The starting design was a 64-residue minibinder that laid two helices against a periplasmic protein from Neisseriaceae. All structures here were predicted, and each verdict on binding came from scoring those models, with nothing measured.

Target sequence: MNKKTALLAALALTAAVHTASAKDIKIQENSAGLDETLTQNLANTAVSMGVKEPLTIKKSGDGVSISGSNATRCNIKLNDGKIAGVSCK

Starting binder: SLETARILRKVIPQMTRIFKEQVKKIEKEGGDSEDAKADKKELEKRFSKTLKPYQDQAKKEAAS

On binder helix 1, Ile7, Val11, Gln14 and Ile18 followed the target strand from Ile83 to Cys88, while Met15, Ile18 and Gln22 gathered around target Met49. On helix 2, Leu43, Arg46, Thr50 and Tyr54 lined the target helix from Thr45 to Met49. Below, residues belong to the binder unless marked as the target's, and the incumbent is the best design at that point.

## Mutant 1

Phe19→Tyr with Thr50→Ala scored above the starting design and became the incumbent. Position 19 only grazed target Ser48 with either ring. On helix 2, Thr50 had rested against target Thr45 and Ser48, whereas Ala50 met target Asn44, and Met15 gained contact with target Thr45. The smaller residue may have let the helices settle closer, though neither mutation was tested alone.

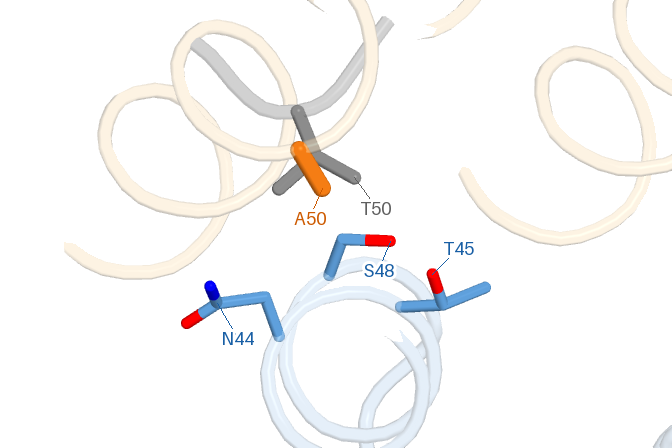
Thr50→Ala beside target Asn44, Thr45 and Ser48, with the old side chain gray, the new one orange and target residues blue. Each close-up shows one of several predicted models, with close polar atoms joined by dashes; the text counts only contacts that most of the models share.

## Mutant 2

Ile7→Ser with Gln57→Glu was predicted to be severely damaging. Ile7 had covered target Ala84, but serine only skimmed it and target Ile83. Glu57 lost the glutamine's faint contact with target Lys82. Removing hydrophobic cover from the strand seemed the likelier cause.

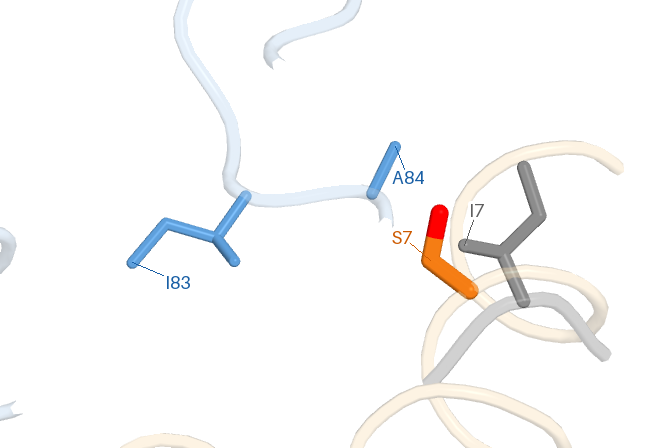
Ile7→Ser near target Ile83 and Ala84, with the old binder overlaid on the new pose.

## Mutant 3

Asp39→Leu, on helix 2, scored far below the incumbent. The aspartate had formed a salt bridge with target Lys52, and leucine found no lasting partner. Met15 and Gln22 also lost contact with target Thr45 and Gly50, respectively, so the charge pair may have helped position the binder.

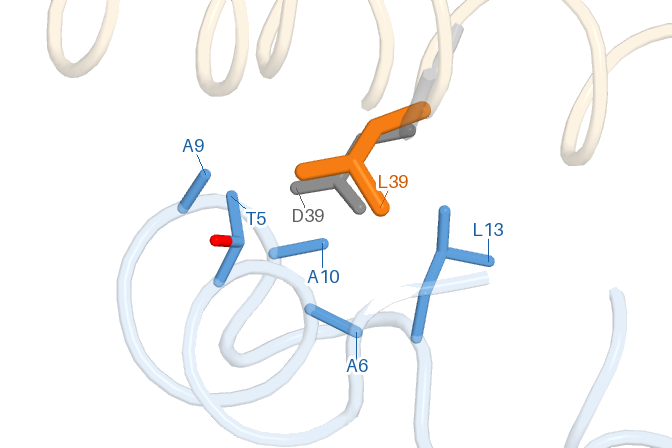
Asp39→Leu with target Thr5, Ala6, Ala9, Ala10 and Leu13, the old binder overlaid on the new pose.

## Mutant 4

For Leu8→Ile with Phe47→Tyr, the prediction was heavy damage. Position 8 lost its light touch on target Ile83, and the ring at 47 moved from target Ser48 to Met49. Met15, Gln22 and Leu43 also shed contacts, suggesting that one or both mutations disturbed how the helices sat.

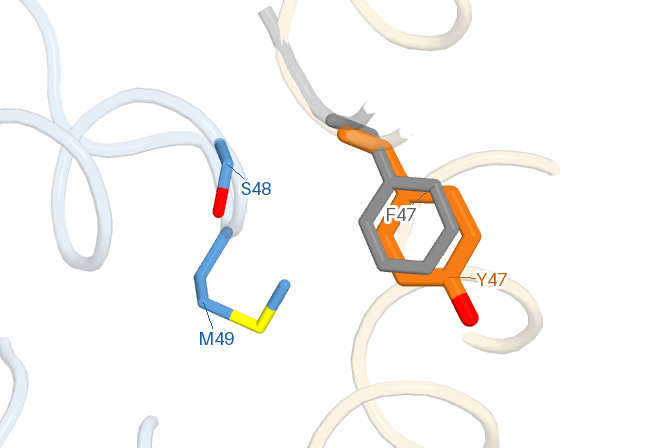
Phe47→Tyr beside target Ser48 and Met49.

## Mutant 5

Thr4→Glu with Pro13→Arg was predicted to be advantageous, and both were carried forward. Thr4 had hardly reached target Lys82, while the longer, negative glutamate made a salt bridge with it. Position 13 had no stable target contact either way, but removing a mid-helix proline could have steadied helix 1. Either might explain the gain.

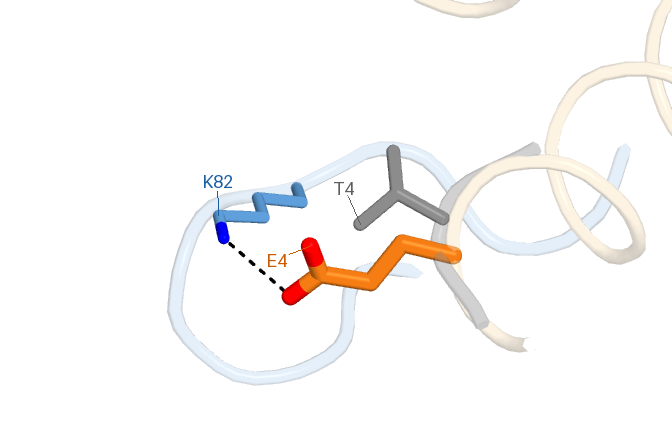
Thr4→Glu beside target Lys82.

## Mutant 6

Tyr19→Trp with Tyr54→Gln scored below the incumbent. Position 19 stayed at the fringe, near target Ser48. Tyr54 had hydrogen-bonded to target Thr45 and leaned on target Ile83, and glutamine traded both for a hydrogen bond to target Asn41. A new salt bridge from Glu61 to target Lys82 did not make up the difference.

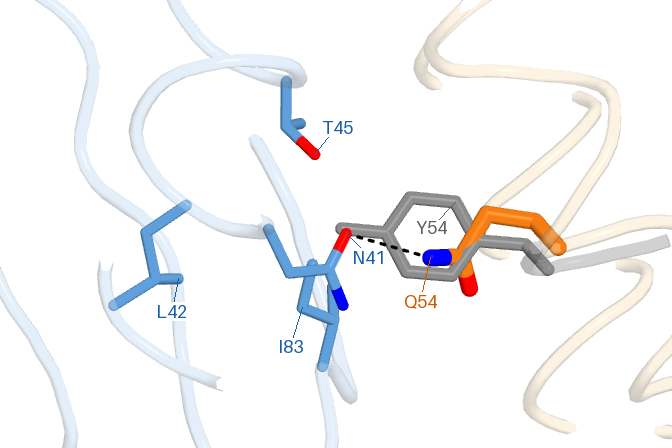
Tyr54→Gln among target Asn41, Leu42, Thr45 and Ile83.

## Mutant 7

Tyr54→Phe was predicted to be tolerated, scoring about level, so the incumbent kept its tyrosine. Phenylalanine gave up the hydrogen bond to target Thr45 but stayed against target Ile83. The ring therefore appeared to matter more than its hydroxyl.

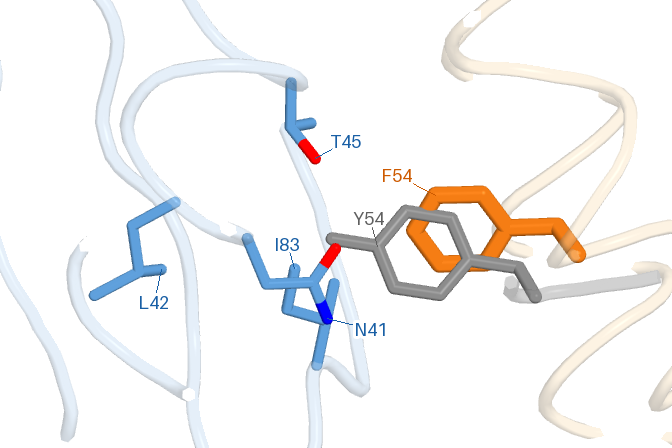
Tyr54→Phe among target Asn41, Leu42, Thr45 and Ile83.

## Mutant 8

The pair Glu4→Lys and Ala50→Leu was predicted to be damaging. Lysine lost the salt bridge to target Lys82, as expected for like charges. Leu50 contacted target Thr45 and Ser48 in place of Asn44, and Met15 slipped from target Thr45 to Val86. Charge reversal and extra bulk could each have contributed.

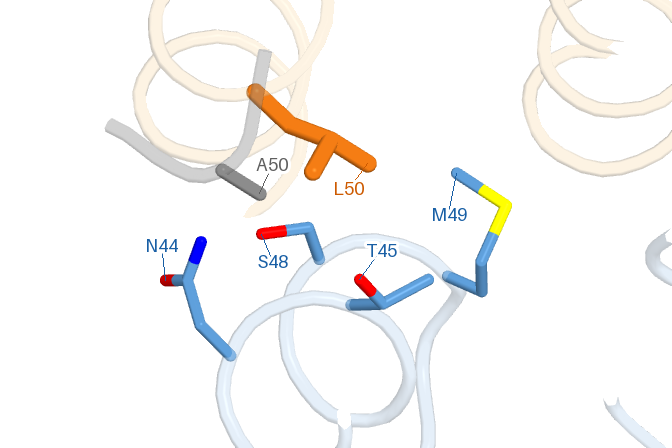
Ala50→Leu beside target Asn44, Thr45, Ser48 and Met49.

## Mutant 9

Ile18→Ser with Gln22→Asn scored far below the incumbent. Ile18 had spanned target Met49 and the strand residues Val86, Ser87 and Cys88, whereas serine merely brushed Met49. Asn22 exchanged the glutamine's packing against target Met49 and Gly50 for a hydrogen bond to the Met49 backbone, probably poor compensation for the lost nonpolar contact.

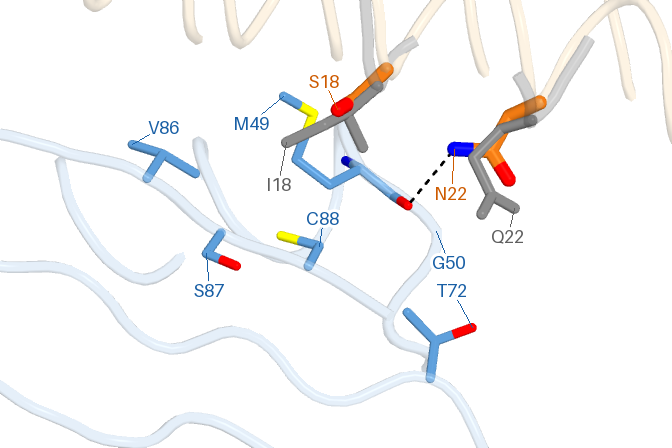
Ile18→Ser and Gln22→Asn near target Met49, Gly50 and Val86 to Cys88.

## Mutant 10

Val11→Leu with Gln14→Ser scored about level with the incumbent, which stayed in place. Leu11 kept target Ile83 and swapped target Ala84 for Gly85 and Val86. Ser14 lost the glutamine's hydrogen bond to the backbone of target Val86 and scarcely reached that residue. The leucine may have offset this loss, or the bond may have mattered little.

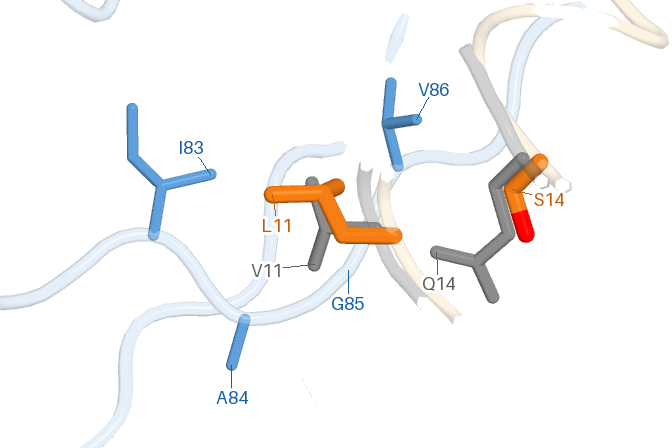
Val11→Leu and Gln14→Ser along target Ile83 to Val86.

## Mutant 11

On its own, Leu8→Ala was predicted to be very damaging. Leu8 had only grazed target Ile83, and alanine had no stable contact. So small a change at the interface hardly explained the drop, and the leucine may instead have supported the binder's own fold.

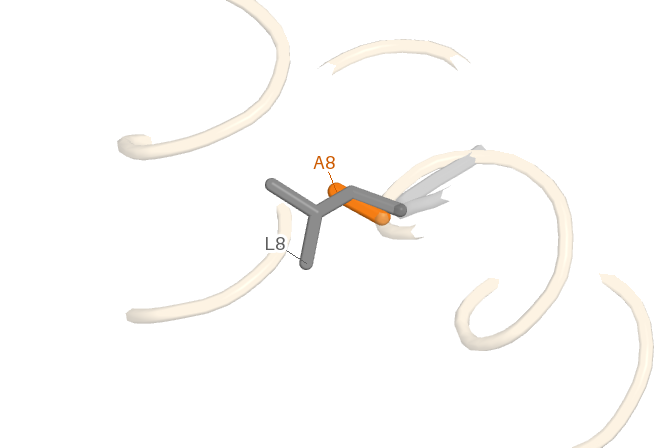
Leu8→Ala with the old binder overlaid on the new pose and no target residue near enough to draw.

## Mutant 12

Ile18→Val scored far below the incumbent. One methylene shorter, valine retained target Met49 but lost target Val86, Ser87 and Cys88, while Val11 and Gln22 also lost contacts. Hydrophobicity alone was apparently insufficient without the reach to join the target's helix and strand.

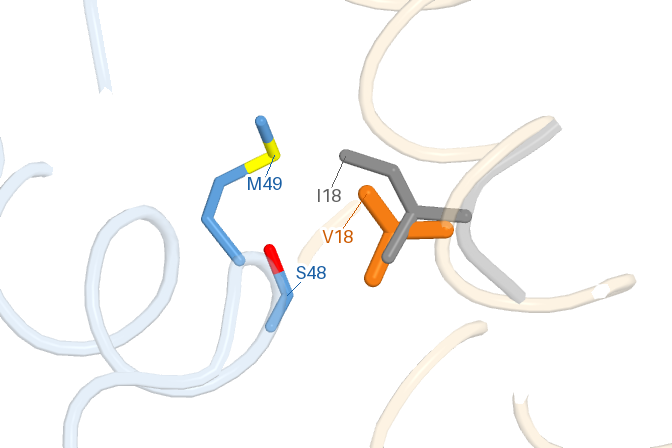
Ile18→Val near target Ser48 and Met49, with the old binder overlaid on the new pose.

## Mutant 13

Leu8→Phe was predicted to be damaging. The ring pressed against target Lys82 and Ile83, where leucine had made only glancing contact, so the contacts did not explain the decline. Together with the alanine result, this suggested that the position needed leucine's particular size and shape.

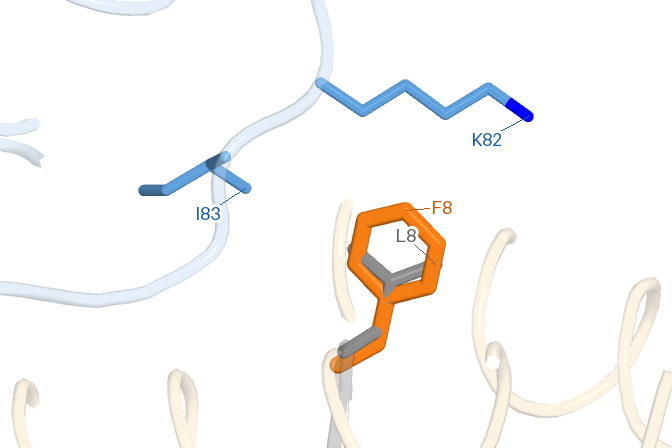
Leu8→Phe beside target Lys82 and Ile83.

## Mutant 14

Combining Gln14→Arg and Tyr54→Glu put the score far below the incumbent's. Arg14 still lay against target Val86 but lost the backbone hydrogen bond. Glu54 kept target Ile83 and hydrogen-bonded to target Asn41 instead of Thr45. A carboxylate beside isoleucine was plausibly a poor substitute for a ring, though the arginine may have shared the blame.

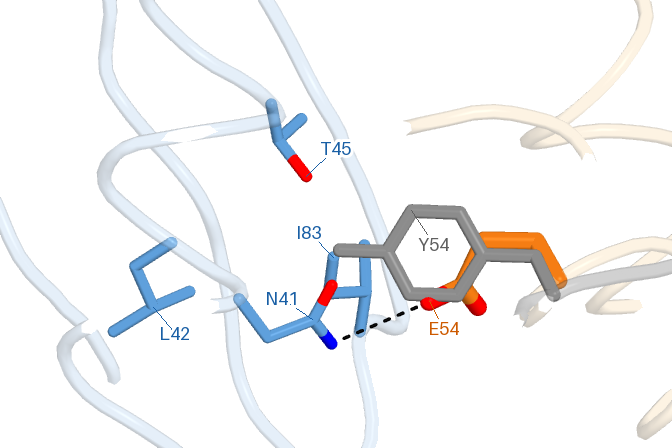
Tyr54→Glu among target Asn41, Leu42, Thr45 and Ile83.

## Mutant 15

Ile18→Tyr with Leu43→Lys scored below the incumbent. Tyr18 contacted target Ser48 and Met49 and hydrogen-bonded to the latter's backbone, but left target Val86 to Cys88. Lys43 lost the leucine's contact with target Ser48. The large ring seemed unable to bridge helix and strand, although its effect was not isolated.

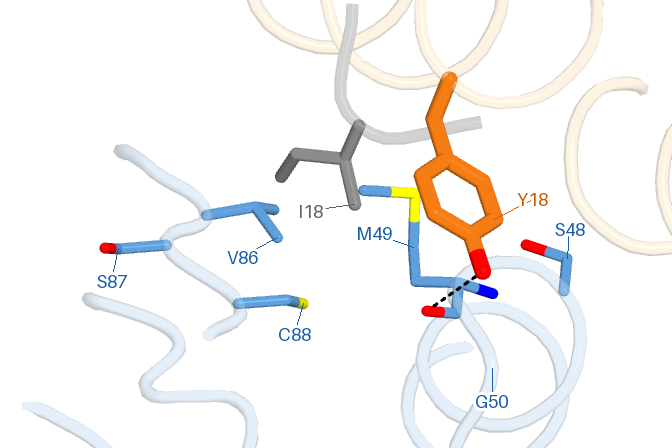
Ile18→Tyr near target Ser48 to Gly50 and Val86 to Cys88.

## Mutant 16

Arg46→Asn, on helix 2, was predicted to be advantageous and gave a new incumbent. Arginine had lain against target Val47 and Ser48 and formed a salt bridge with target Glu53, and asparagine kept only Val47. However, Asp39 regained its salt bridge with target Lys52, which had lapsed along the way, and Tyr54 added packing against target Thr45. The shorter side chain perhaps let the whole helix sit better.

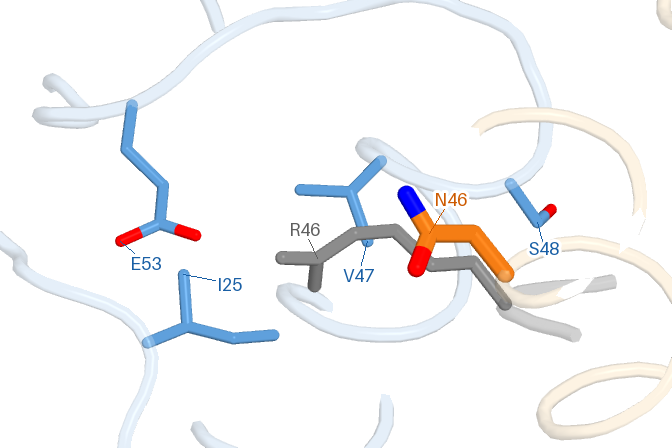
Arg46→Asn near target Ile25, Val47, Ser48 and Glu53.

## Mutant 17

Ile18→Ser, this time alone, scored far below the incumbent. Serine touched target Cys88 and hydrogen-bonded to its backbone, but lost target Met49, Val86 and Ser87. The new polar bond evidently could not replace the isoleucine's nonpolar bridge.

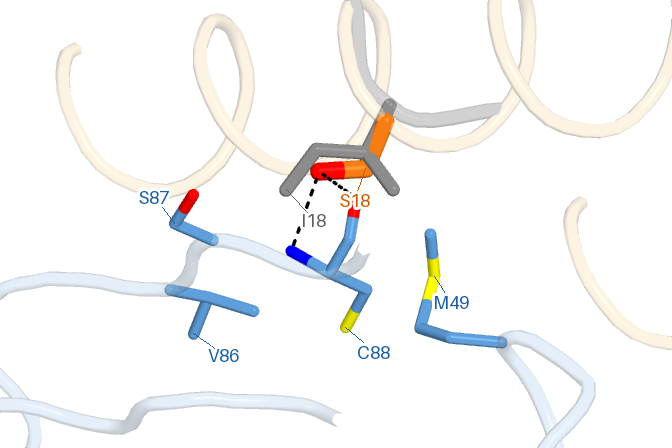
Ile18→Ser near target Met49 and Val86 to Cys88, with the old binder overlaid on the new pose.

## Mutant 18

Severe damage was predicted for Met15→Phe with Asn46→Phe. Met15 had nestled against target Thr45 and Met49, and Asn46 against target Val47. The mutant could not be placed reliably on the target, so its contacts were unknown and crowding by the rings remained a guess.

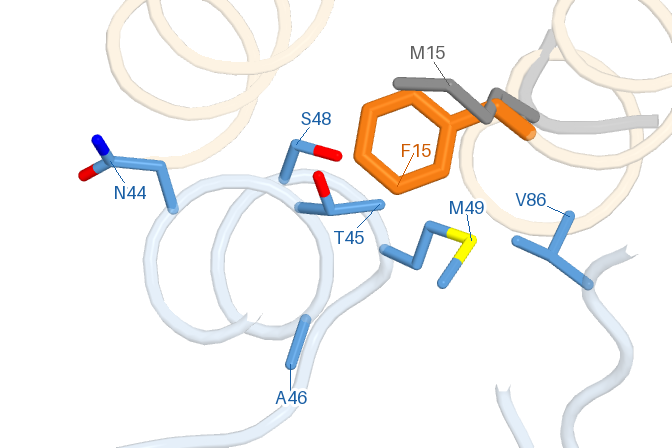
Met15→Phe near target Thr45, Ser48, Met49 and Val86, with the mutant overlaid on the earlier design's pose.

## Mutant 19

Met15→Tyr with Ala50→Leu scored far below the incumbent. Tyr15 kept target Thr45 but exchanged target Met49 for Val86, and Leu50 left target Asn44 for Thr45, Ser48 and Met49. Gln22 lost its packing and Asp39 its salt bridge, as though the added bulk had pushed the binder out of register.

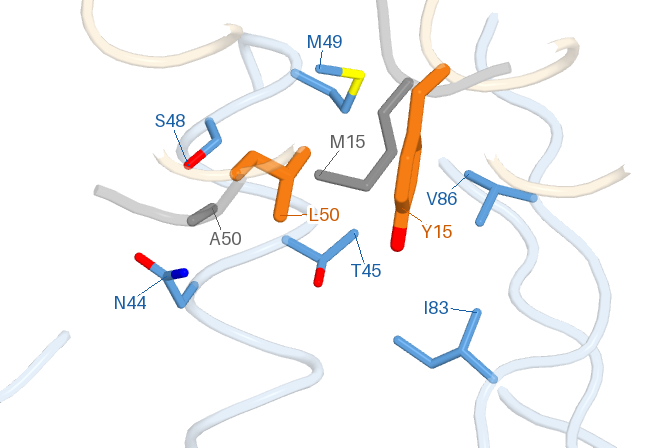
Met15→Tyr and Ala50→Leu near target Asn44, Thr45, Ser48, Met49 and Val86.

## The best design and what the target wanted

Mutant 16 was the best overall, carrying Thr4→Glu, Pro13→Arg, Phe19→Tyr, Arg46→Asn and Thr50→Ala. It scored far above the start, and its interface was predicted with confidence.

Final binder: SLEEARILRKVIRQMTRIYKEQVKKIEKEGGDSEDAKADKKELEKNFSKALKPYQDQAKKEAAS

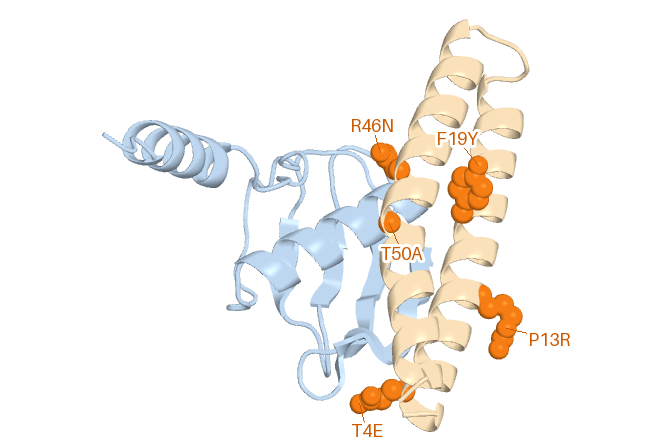
The final complex, with the target pale blue, the binder pale orange and side chains that differ from the start as orange spheres.

The predictions favored a closely fitted nonpolar center, above all isoleucine at 18 joining target Met49 to Val86, Ser87 and Cys88. Around it they favored aliphatic residues at 7 and 11 over target Ile83 and Ala84, an aromatic ring at 54 against target Ile83, and leucine at 8 despite its slight contact. At the edges, they favored acids at 4 and 39, facing target Lys82 and Lys52.

Along the target helix, the models preferred asparagine at 46 and, on evidence from paired mutations only, flexible methionine at 15 and small alanine at 50. The changes to avoid, by these predictions, were shortening or replacing Ile18, altering Leu8, removing the edge acids, putting bulkier residues at 15 or 50, and trading nonpolar packing for a new hydrogen bond.